# A nanobody against a Gemmatimonadota protein-tyrosine-phosphatase

The nanobody covered a surface made almost entirely of loops on its target, a protein-tyrosine-phosphatase from Gemmatimonadota. At the centre lay a largely nonpolar stretch containing phenylalanine, alanine, proline and valine, flanked by neighbouring loops. All structures and binding outcomes here were computed, and none came from an experiment.

Target sequence: MSEGRRETPDLARVRNLLFVCTGNTCRSPMAEVLARAALAARLPDVAVESAGTFAAPGVPAAEDARAVTARHGLDLEDHRSRPLTPDMAARADLVLCMSESHRRSASELGAGGRAVLLSHYLPEGDPLRDRSIVDPVGGGPEAYRDAFEVLERAVDDLAARLIQARAGRPGRRDED

Starting nanobody (VHH): EVQLVESGGGLVQAGGSLRLSCVASGIILSLSLNAWYRQPPGNERDWVATIRGEVTSYADSVKGRFTVSRDNAKNTLYLQMNSLEPEDTATYYCWDSMGRIWGQGTLVTVSS

Co-folded model of the target and the binder:
């Protein structure tokens, strides 16, 4: 358990997800498209976006990110990078960060306790749970494949938790 | 005061080369992501190249012909443009992610 328990948002109330990495060309775009696909059938009302703490505006996803994503039947060709802004941090119900430095930046921009590590949603017992997701930049296709697989596991478990929270929590508790 | 000042534009024949410079003041380029963009006449601004630390990336249309680099001692971003084509004609701008600012631009005209 990290320094002091951070309050995790009520997953049943989540309607806006924001994935955050540095450049918004590699990890966060891959996570975004994975989450959009994982939620489309069961929670189509959840908006999914991504941004970067040090992003240039309008940059396509990295070639290796597009390639690994395409091999999994998903499409990043229309992705364009966005700098993370206070308005984005304020709108998101959950800000999913690739590293502790991304989490701190998002928290300071206004997300507060809604900024969490994406790896927190890996299954209990996963050795990468609560660790930074490795930056594949500069590591070639193998690094991107490895990052994609970690992102896929974390996003799938997050999506399952979101779906379960919505289905298992009908109405407000104080109204029963 | 934070500023980015581009220079090095001009008229060049197709197949030629130019090197653009972007001098920064009030910020340290090496601590951020830096990028080049271009705006062809009558068109929107398009991304060209990015450098972050030692890692570079390029738009498909310029890959293999353009090289982005940075001289940290001079706090200057460069764009080396080789094998220029008339389609490269544009105003070129630099961008810095920490300042979230643009330079004023430098015009490159490539004649056939």
């Amino acid at each position: 358990m990290s320094e002091g328990r951070r309050e995790t948002p009520d997953l049943a109330r989540v309607r806006n997800l924001l994935f955050v990495c540095t450049g918004n060309t590699c990890r966060s775009p891959m996570a975004e498209v994975l989450a959009r696909a994982a939620l489309a059938a069961r929670l189509p009302d959840v908006a999914v976006e991504s941004a970067g703490t040090f992003a240039a505006p309008g940059v396509p996803a990295a070639e290796d990110a597009r390639a690994v994503t395409a091999r999994h039947g998903l499409d990043l060709e229309d992705h364009r990078s966005r700098p993370l802004t206070p308005d984005m941090a304020a709108r998101a119900d959950l800000v999913l960060c690739m590293s502790e430095s991304h989490r701190r930046s998002a928290s300071e921009l206004g997300a507060g306790g809604r900024a969490v590590l994406l790896s927190h949603y890996l299954p209990e017992g996963d050795p990468l749970r609560d660790r930074s997701i490795v930056d594949p930049v500069g590591g070639g296709p193998e690094a991107y494949r490895d990052a994609f697989e970690v992102l896929e596991r974390a996003v799938d478990d997050l999506a399952a938790r979101l779906i379960q929270a919505r289905a298992g929590r009908p109405g407000r508790r104080d109204e029963d | 005061e934070v500023q980015l000042v581009e220079s090095g534009g001009g008229l060049v024949q197709a197949g030629g080369s130019l090197r653009l410079s972007c001098v920064a003041s009030g910020i340290i380029l090496s601590l951020s992501l830096n990028a080049w963009y271009r705006q062809p006449p009558g068109n929107e601004r398009d991304w060209v190249a990015t450098i972050r630390g030692e890692v570079t990336s390029y738009a498909d249309s310029v890959k293999g012909r353009f090289t982005v680099s940075r001289d940290n001692a001079k706090n200057t971003l460069y764009l080396q443009m080789n094998s220029l084509e008339p389609e490269d004609t544009a105003t070129y701008y630099c961008w810095d992610s920490m300042g979230r600012i643009w330079g004023q631009g430098t015009l490159v005209t490539v004649s056939s």

Numbering runs sequentially along each chain, without an antibody numbering scheme. Substitutions always refer to the binder, and each step was compared with the parent sequence, the best design up to that point.

## Step 1: S57W

Ser57, in the binder's CDR2, had no lasting contact with the target. With tryptophan there, predicted affinity increased, and the substitution was kept. Trp57 made no lasting contact either, although binder Ser97 gained a hydrogen bond to the backbone of target Ala55. Any benefit was probably indirect.

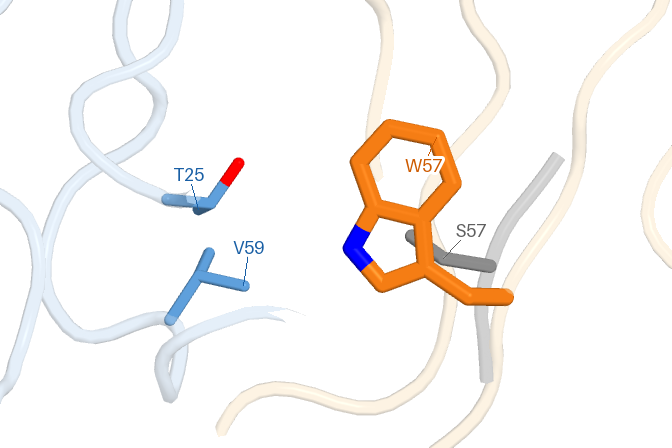
S57W near target Thr25 and Val59, with the old side chain gray, the new one orange and target residues blue. In every panel, a dashed line is a polar contact in that particular model; a bond that most other predictions lack is treated as absent in the text.

## Step 2: V55L + R100N

Binder Val55 (CDR2) rested against target Val137, and Arg100 (CDR3) hydrogen-bonded to the backbone of target Thr53 and Leu84. The variant ranked about level with the parent sequence and was not kept. Neither new residue held a contact, and the pose shifted. Binder Leu33 and Arg52 now met target Phe54, and Leu33 also met Ala55, perhaps offsetting contacts lost by binder Ser97 and Trp102.

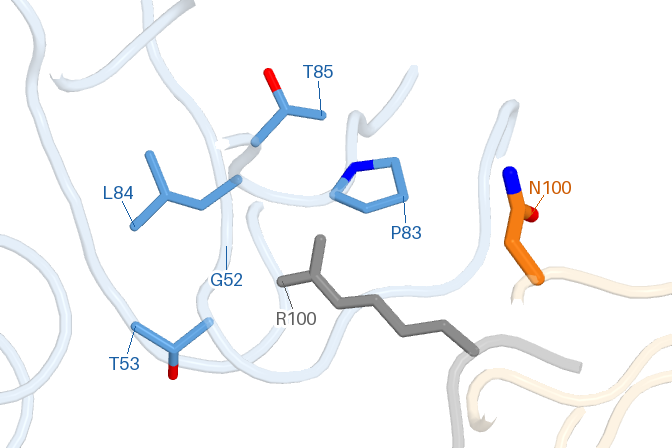
R100N with target Thr53, Pro83 and Leu84.

## Step 3: R100Q

Glutamine alone replaced binder Arg100, the partner of the target's Thr53 and Leu84 backbone. The modelled interaction got much weaker, and no reliable pose emerged. The shorter, neutral side chain may have been unable to hold both sites in this parent sequence.

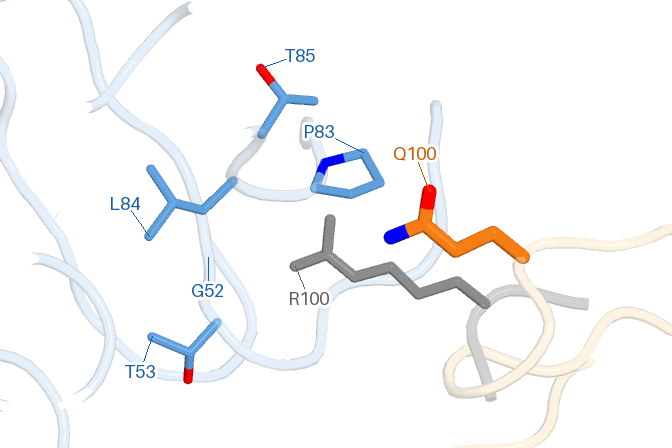
R100Q beside target Thr53 and Leu84.

## Step 4: A35N + S97K

Binder Ala35 (CDR1) grazed target Ala56, while Ser97 (CDR3) lay against target Phe54 and hydrogen-bonded to the backbone from Phe54 to Ala56. The pair ranked far worse, leaving the binder's placement uncertain. Both replacements were larger and could have crowded the central loop, but their effects were not separated.

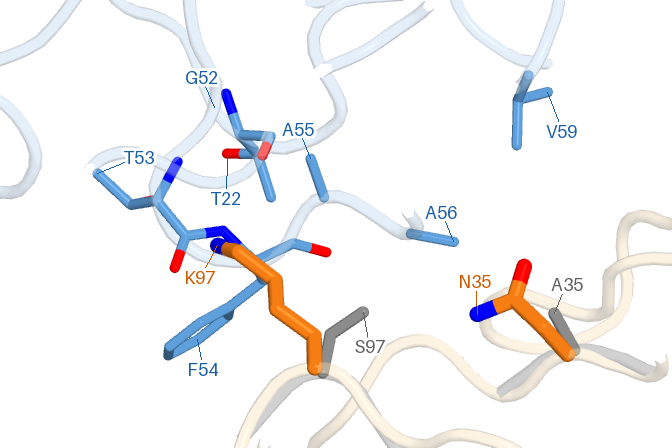
S97K and A35N laid onto the earlier pose, with target Phe54, Ala55 and Ala56.

## Step 5: L31R + W57F + S97D + R100S

Binder Leu31 (CDR1) brushed target Phe54, and Trp57 had no stable partner. Ser97 and Arg100 supplied the hydrogen bonds to the target's backbone. Predicted affinity fell sharply, and the complex could not be modelled with confidence. Changing both hydrogen-bonding residues was a plausible cause, though any of the four substitutions could have contributed.

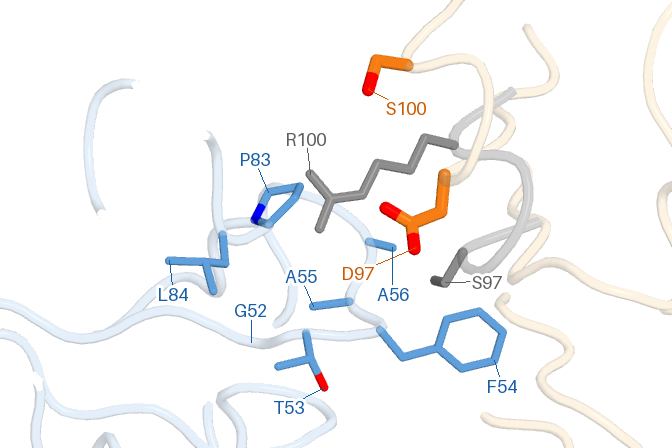
S97D and R100S with target Thr53, Phe54, Ala55 and Leu84.

## Step 6: W57V

Valine replaced binder Trp57, which had no persistent contact with the target. This was predicted to weaken binding greatly, and no dependable pose was found. Contacts did not explain the loss; the large ring may have supported the binder's own conformation.

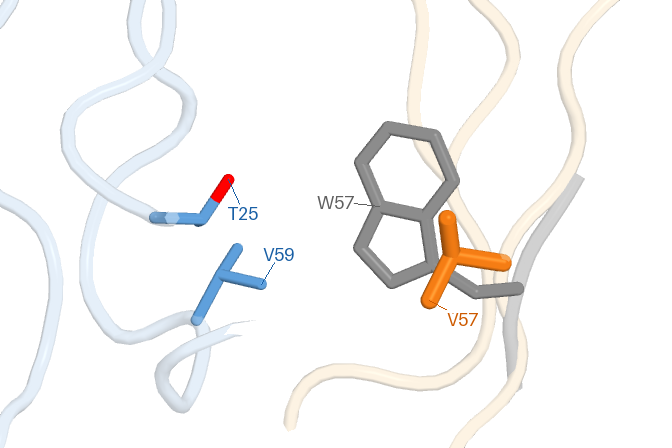
W57V near target Thr25 and Val59.

## Step 7: R52Q + R100Q

Binder Arg52 (CDR2) formed a salt bridge with target Asp135 and leaned on Val137, while Arg100 bonded to the target's Thr53 and Leu84 backbone. The variant ranked far worse and had no well-defined pose. R100Q had done the same alone, so the result said little about position 52.

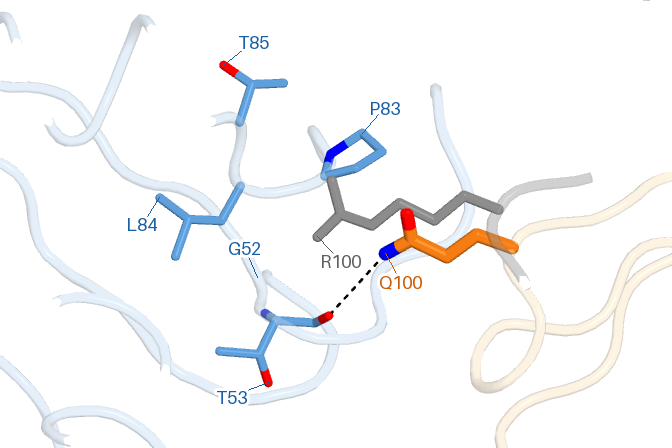
R100Q shown with target Thr53, Pro83 and Leu84.

## Step 8: L31M + L33Y

In the binder's CDR1, Leu31 skimmed target Phe54 and Leu33 sat against target Ala56. The modelled interaction became far weaker, with no trustworthy placement. Tyrosine may have been too bulky beside Ala56, although the methionine was not tested separately.

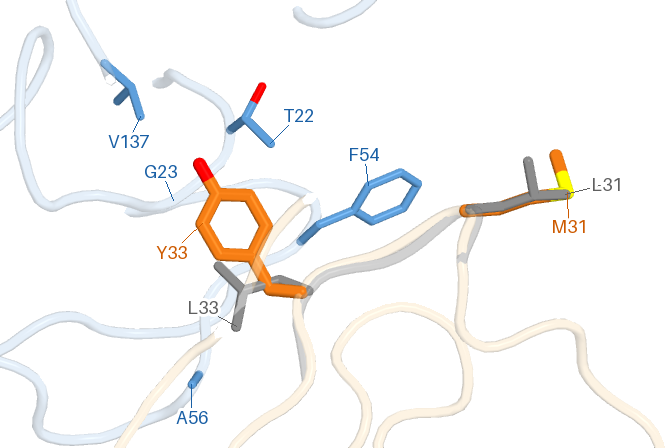
L33Y and L31M laid onto the earlier pose, near target Phe54 and Ala56.

## Step 9: L33F + S97Y

Binder Leu33 contacted target Ala56, and Ser97 hydrogen-bonded along the target's Phe54 to Ala56 backbone. With aromatic rings at both positions, predicted affinity decreased steeply and the pose was unresolved. The close approach to this loop probably left too little room for one or both rings.

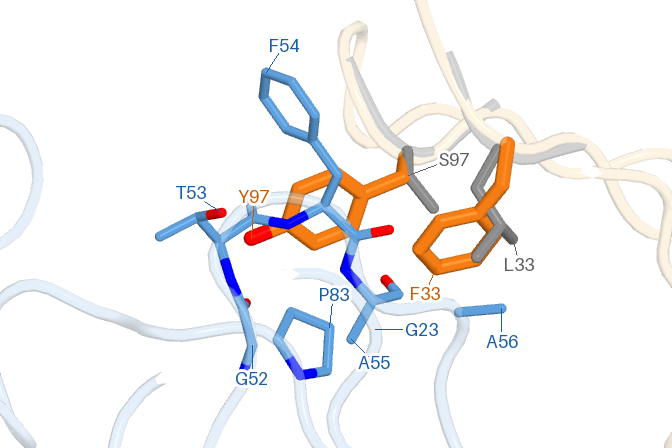
S97Y and L33F laid onto the earlier pose, with target Phe54, Ala55 and Ala56.

## Step 10: R100K

Lysine took the place of binder Arg100, which bridged the backbone of target Thr53 and Leu84. The design ranked much worse and yielded no convincing pose. Positive charge alone was evidently insufficient, perhaps because lysine lacks arginine's broad, flat array of hydrogen-bond donors.

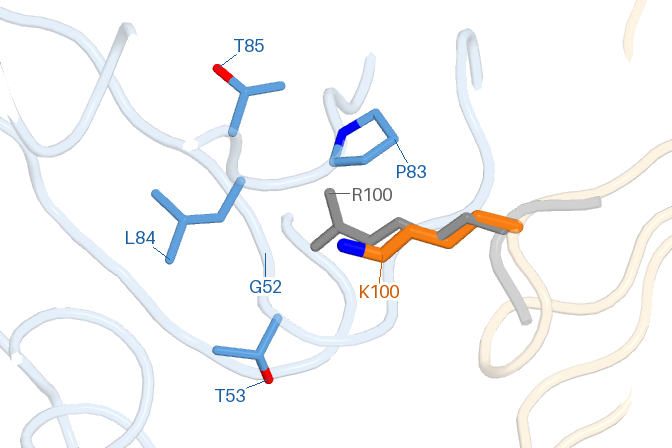
R100K beside target Thr53 and Leu84.

## Step 11: S97G + M98A

In the binder's CDR3, Ser97 touched target Phe54 and bonded to the central loop's backbone, while Met98 only grazed Phe54. The modelled interaction got stronger, and both substitutions were carried forward.

Gly97 lost the hydrogen bonds and retained only light contact, but Ala98 settled against Phe54. Binder Tyr37 took up packing against target Ala56 as Leu33 loosened, and binder Arg52 came near the like-charged target Arg27. The smaller residues may together have let CDR3 fit more closely around Phe54.

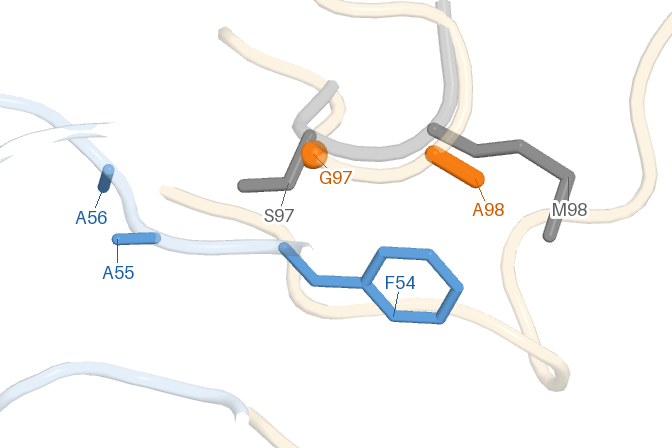
S97G and M98A with target Phe54, Ala55 and Ala56.

## Step 12: L33Q + R100Q

Binder Leu33 now lightly touched target Gly23, Phe54 and Ala56, and Arg100 hydrogen-bonded to the backbone of target Leu84. The pair was predicted to weaken binding substantially.

Gln33 gained a hydrogen bond to the target's Phe54 backbone, and binder Trp95 met target Ala55, but Gln100 merely brushed its neighbours. The lost Leu84 bond, or the cost of placing a polar group in a nonpolar patch, may have outweighed those gains.

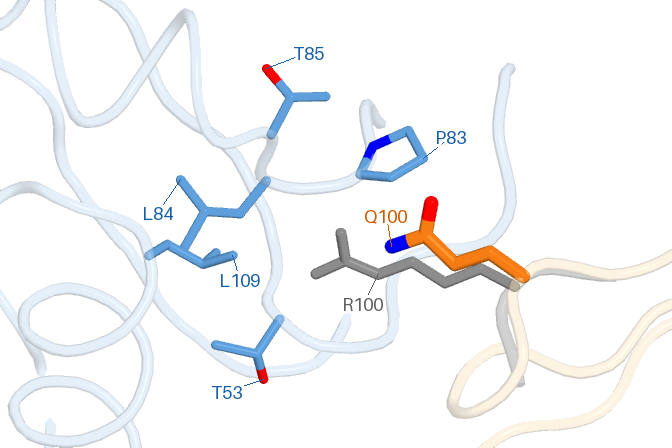
R100Q with target Thr53, Pro83 and Leu84.

## Step 13: L31E + S32T + T50V + W95Y

Binder Leu31 and Ser32 (CDR1) skirted target Phe54, Thr50 (CDR2) grazed target Val59, and Trp95 (CDR3) lay against target Ala56 and Pro57. Predicted affinity rose, and all four substitutions entered the parent sequence.

Glu31 and Thr32 stayed peripheral, while Val50 made a fuller nonpolar contact with Val59. Tyr95 preserved the ring contacts and added a hydrogen bond to the backbone of target Ala55, and binder Leu33 returned to Ala56. Positions 50 and 95 offered the likeliest explanations, but neither was isolated.

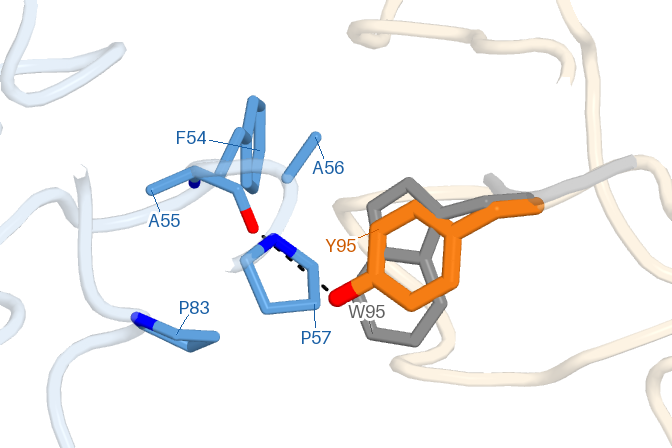
W95Y with target Ala55, Ala56 and Pro57.

## Step 14: A35M + R52Y + Y95F + G97Q

Binder Ala35 and Gly97 lightly touched the target's central loop, where Tyr95 bonded to Ala55 and covered Ala56 and Pro57. Binder Arg52 paired with target Asp135, contacted Thr22 and Val137, and sat near Arg27. The variant ranked far worse, without a credible pose. Loss of the tyrosine hydroxyl or added bulk at the other positions could each have been responsible.

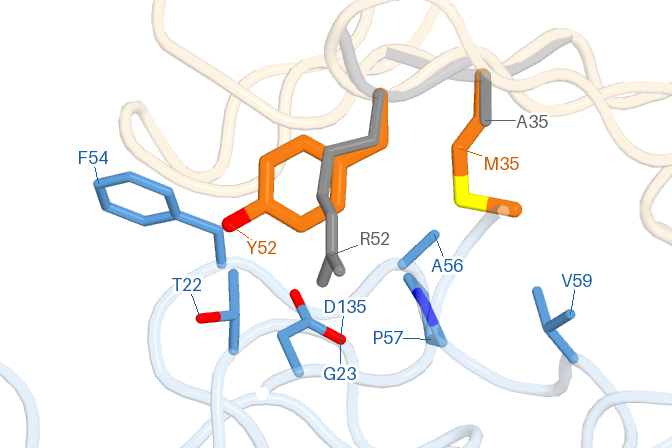
R52Y and A35M laid onto the earlier pose, with target Thr22, Ala56 and Asp135.

## Step 15: T32A + G97R

Binder Thr32 brushed target Phe54, and Gly97 lay lightly along target Thr53 to Ala55. Predicted affinity dropped heavily, and no pose could be assigned reliably. Every variant that enlarged position 97 had fared similarly, suggesting limited space there, although each also carried other substitutions.

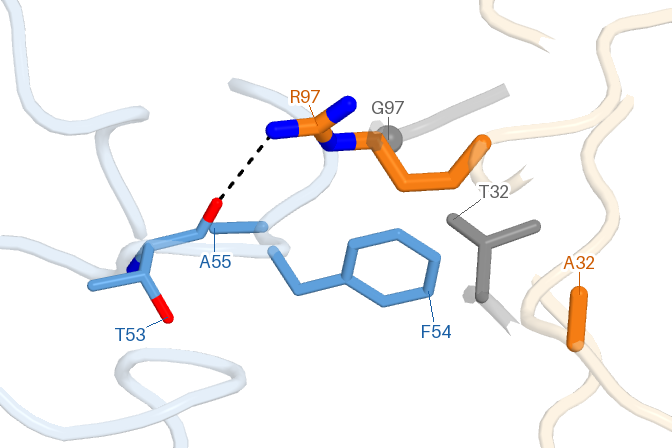
G97R and T32A near target Thr53, Phe54 and Ala55.

## Step 16: R52Q

Binder Arg52 contacted target Thr22 and Val137 and formed a salt bridge with Asp135, close to the positive Arg27. Glutamine was predicted to strengthen binding and was kept.

Gln52 only grazed Thr22 and Asp135, and binder Arg100 lost a hydrogen bond to the backbone of target Thr53. Relief of repulsion from Arg27 may have been worth more than the lost contacts.

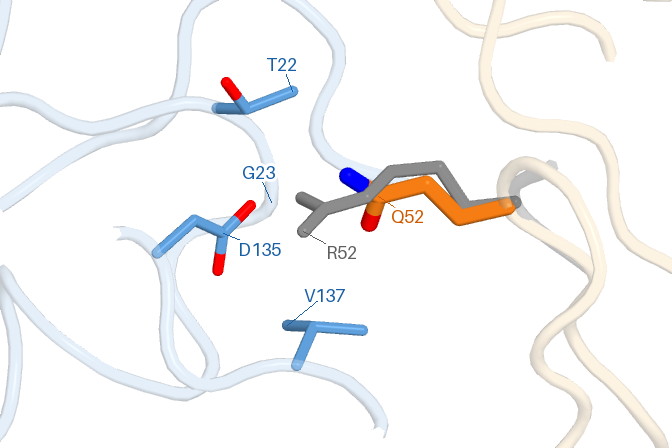
R52Q with target Thr22, Asp135 and Val137.

## Step 17: R100Q

Binder Arg100 now rested against target Pro83 and Leu84 and hydrogen-bonded to the Leu84 backbone. With glutamine, predicted affinity was essentially unchanged, so the parent sequence stayed. Gln100 preserved the Pro83 contact and the hydrogen bond. Unlike in step 3, there was no Thr53 bond to lose, which may explain the tolerance.

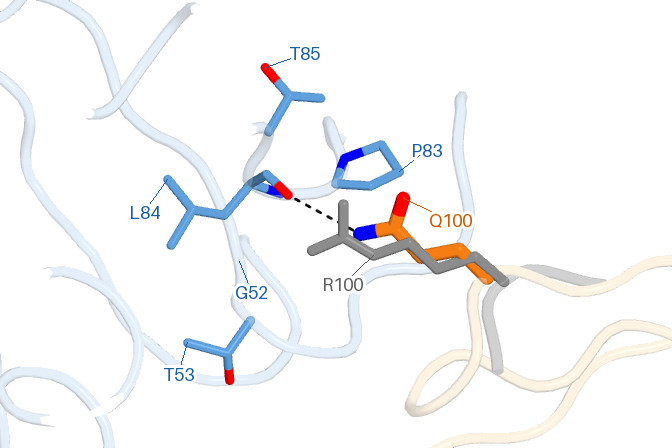
R100Q beside target Pro83 and Leu84.

## Step 18: R100N

Asparagine replaced binder Arg100, which still held target Pro83 and Leu84. The modelled interaction weakened markedly. Asn100 made only faint contact with Pro83, and binder Val55 lost its contact with target Gly138.

One methylene shorter than glutamine, asparagine probably could not reach the Leu84 backbone. Its tolerance in step 2 had come with a different parent sequence, a second substitution and a shifted pose.

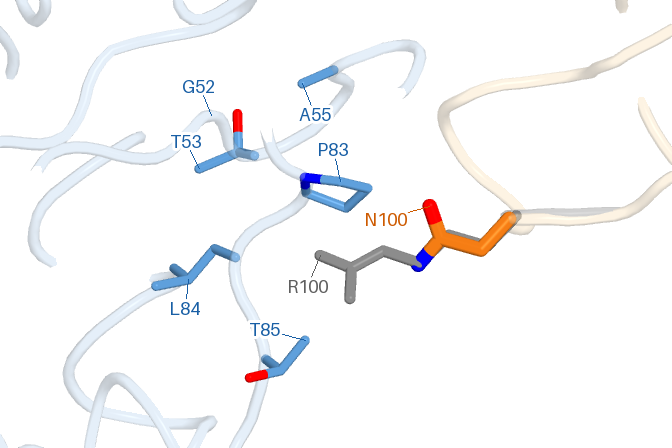
R100N with target Pro83, Leu84 and Thr85.

## The final design

The best design came from step 16 and carried L31E + S32T + T50V + R52Q + S57W + W95Y + S97G + M98A. It ranked far better than the starting nanobody, and its interface was predicted with confidence.

Final sequence: EVQLVESGGGLVQAGGSLRLSCVASGIILSETLNAWYRQPPGNERDWVAVIQGEVTWYADSVKGRFTVSRDNAKNTLYLQMNSLEPEDTATYYCYDGAGRIWGQGTLVTVSS

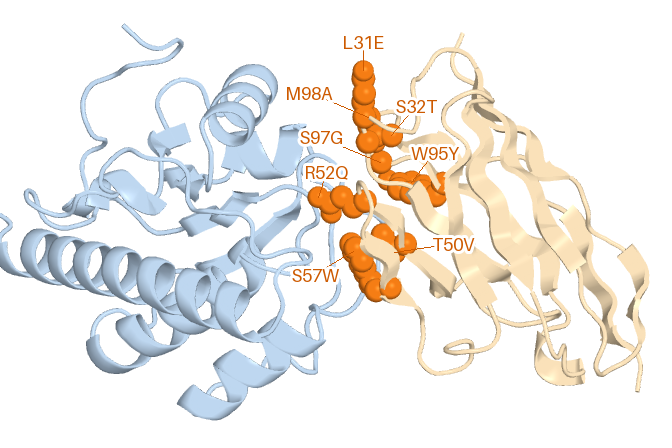
The whole final complex, with the target pale blue, the binder pale orange and side chains that differ from the start as orange spheres.

## What the predictions favored

The predictions favored nonpolar and aromatic cover over the target's loop from Phe54 to Pro60. Binder Leu33, Tyr37, Tyr95 and Trp102 surrounded target Ala56 and Pro57, with the tyrosines also hydrogen-bonding to the backbone of Pro57 and Ala55. Binder Trp47 and Val50 covered target Val59, with Trp47 extending to Pro60, so framework residues carried much of the interface. Small residues at binder positions 97 and 98 suited target Phe54.

At the edges, the models favored a side chain at binder position 100 able to hydrogen-bond to the target's Leu84 backbone. Arginine was the most dependable, and glutamine matched it only in the final background. Binder Val55 covered target Val137 and Gly138, neutral glutamine outranked arginine at position 52, and tryptophan did best at position 57 despite lacking a lasting contact.

The predictions argued against positive charge near target Arg27 and against lysine or, in the final pose, asparagine at binder position 100. Larger residues at binder positions 33, 35 and 97 were also disfavored, though that evidence came only from combined substitutions.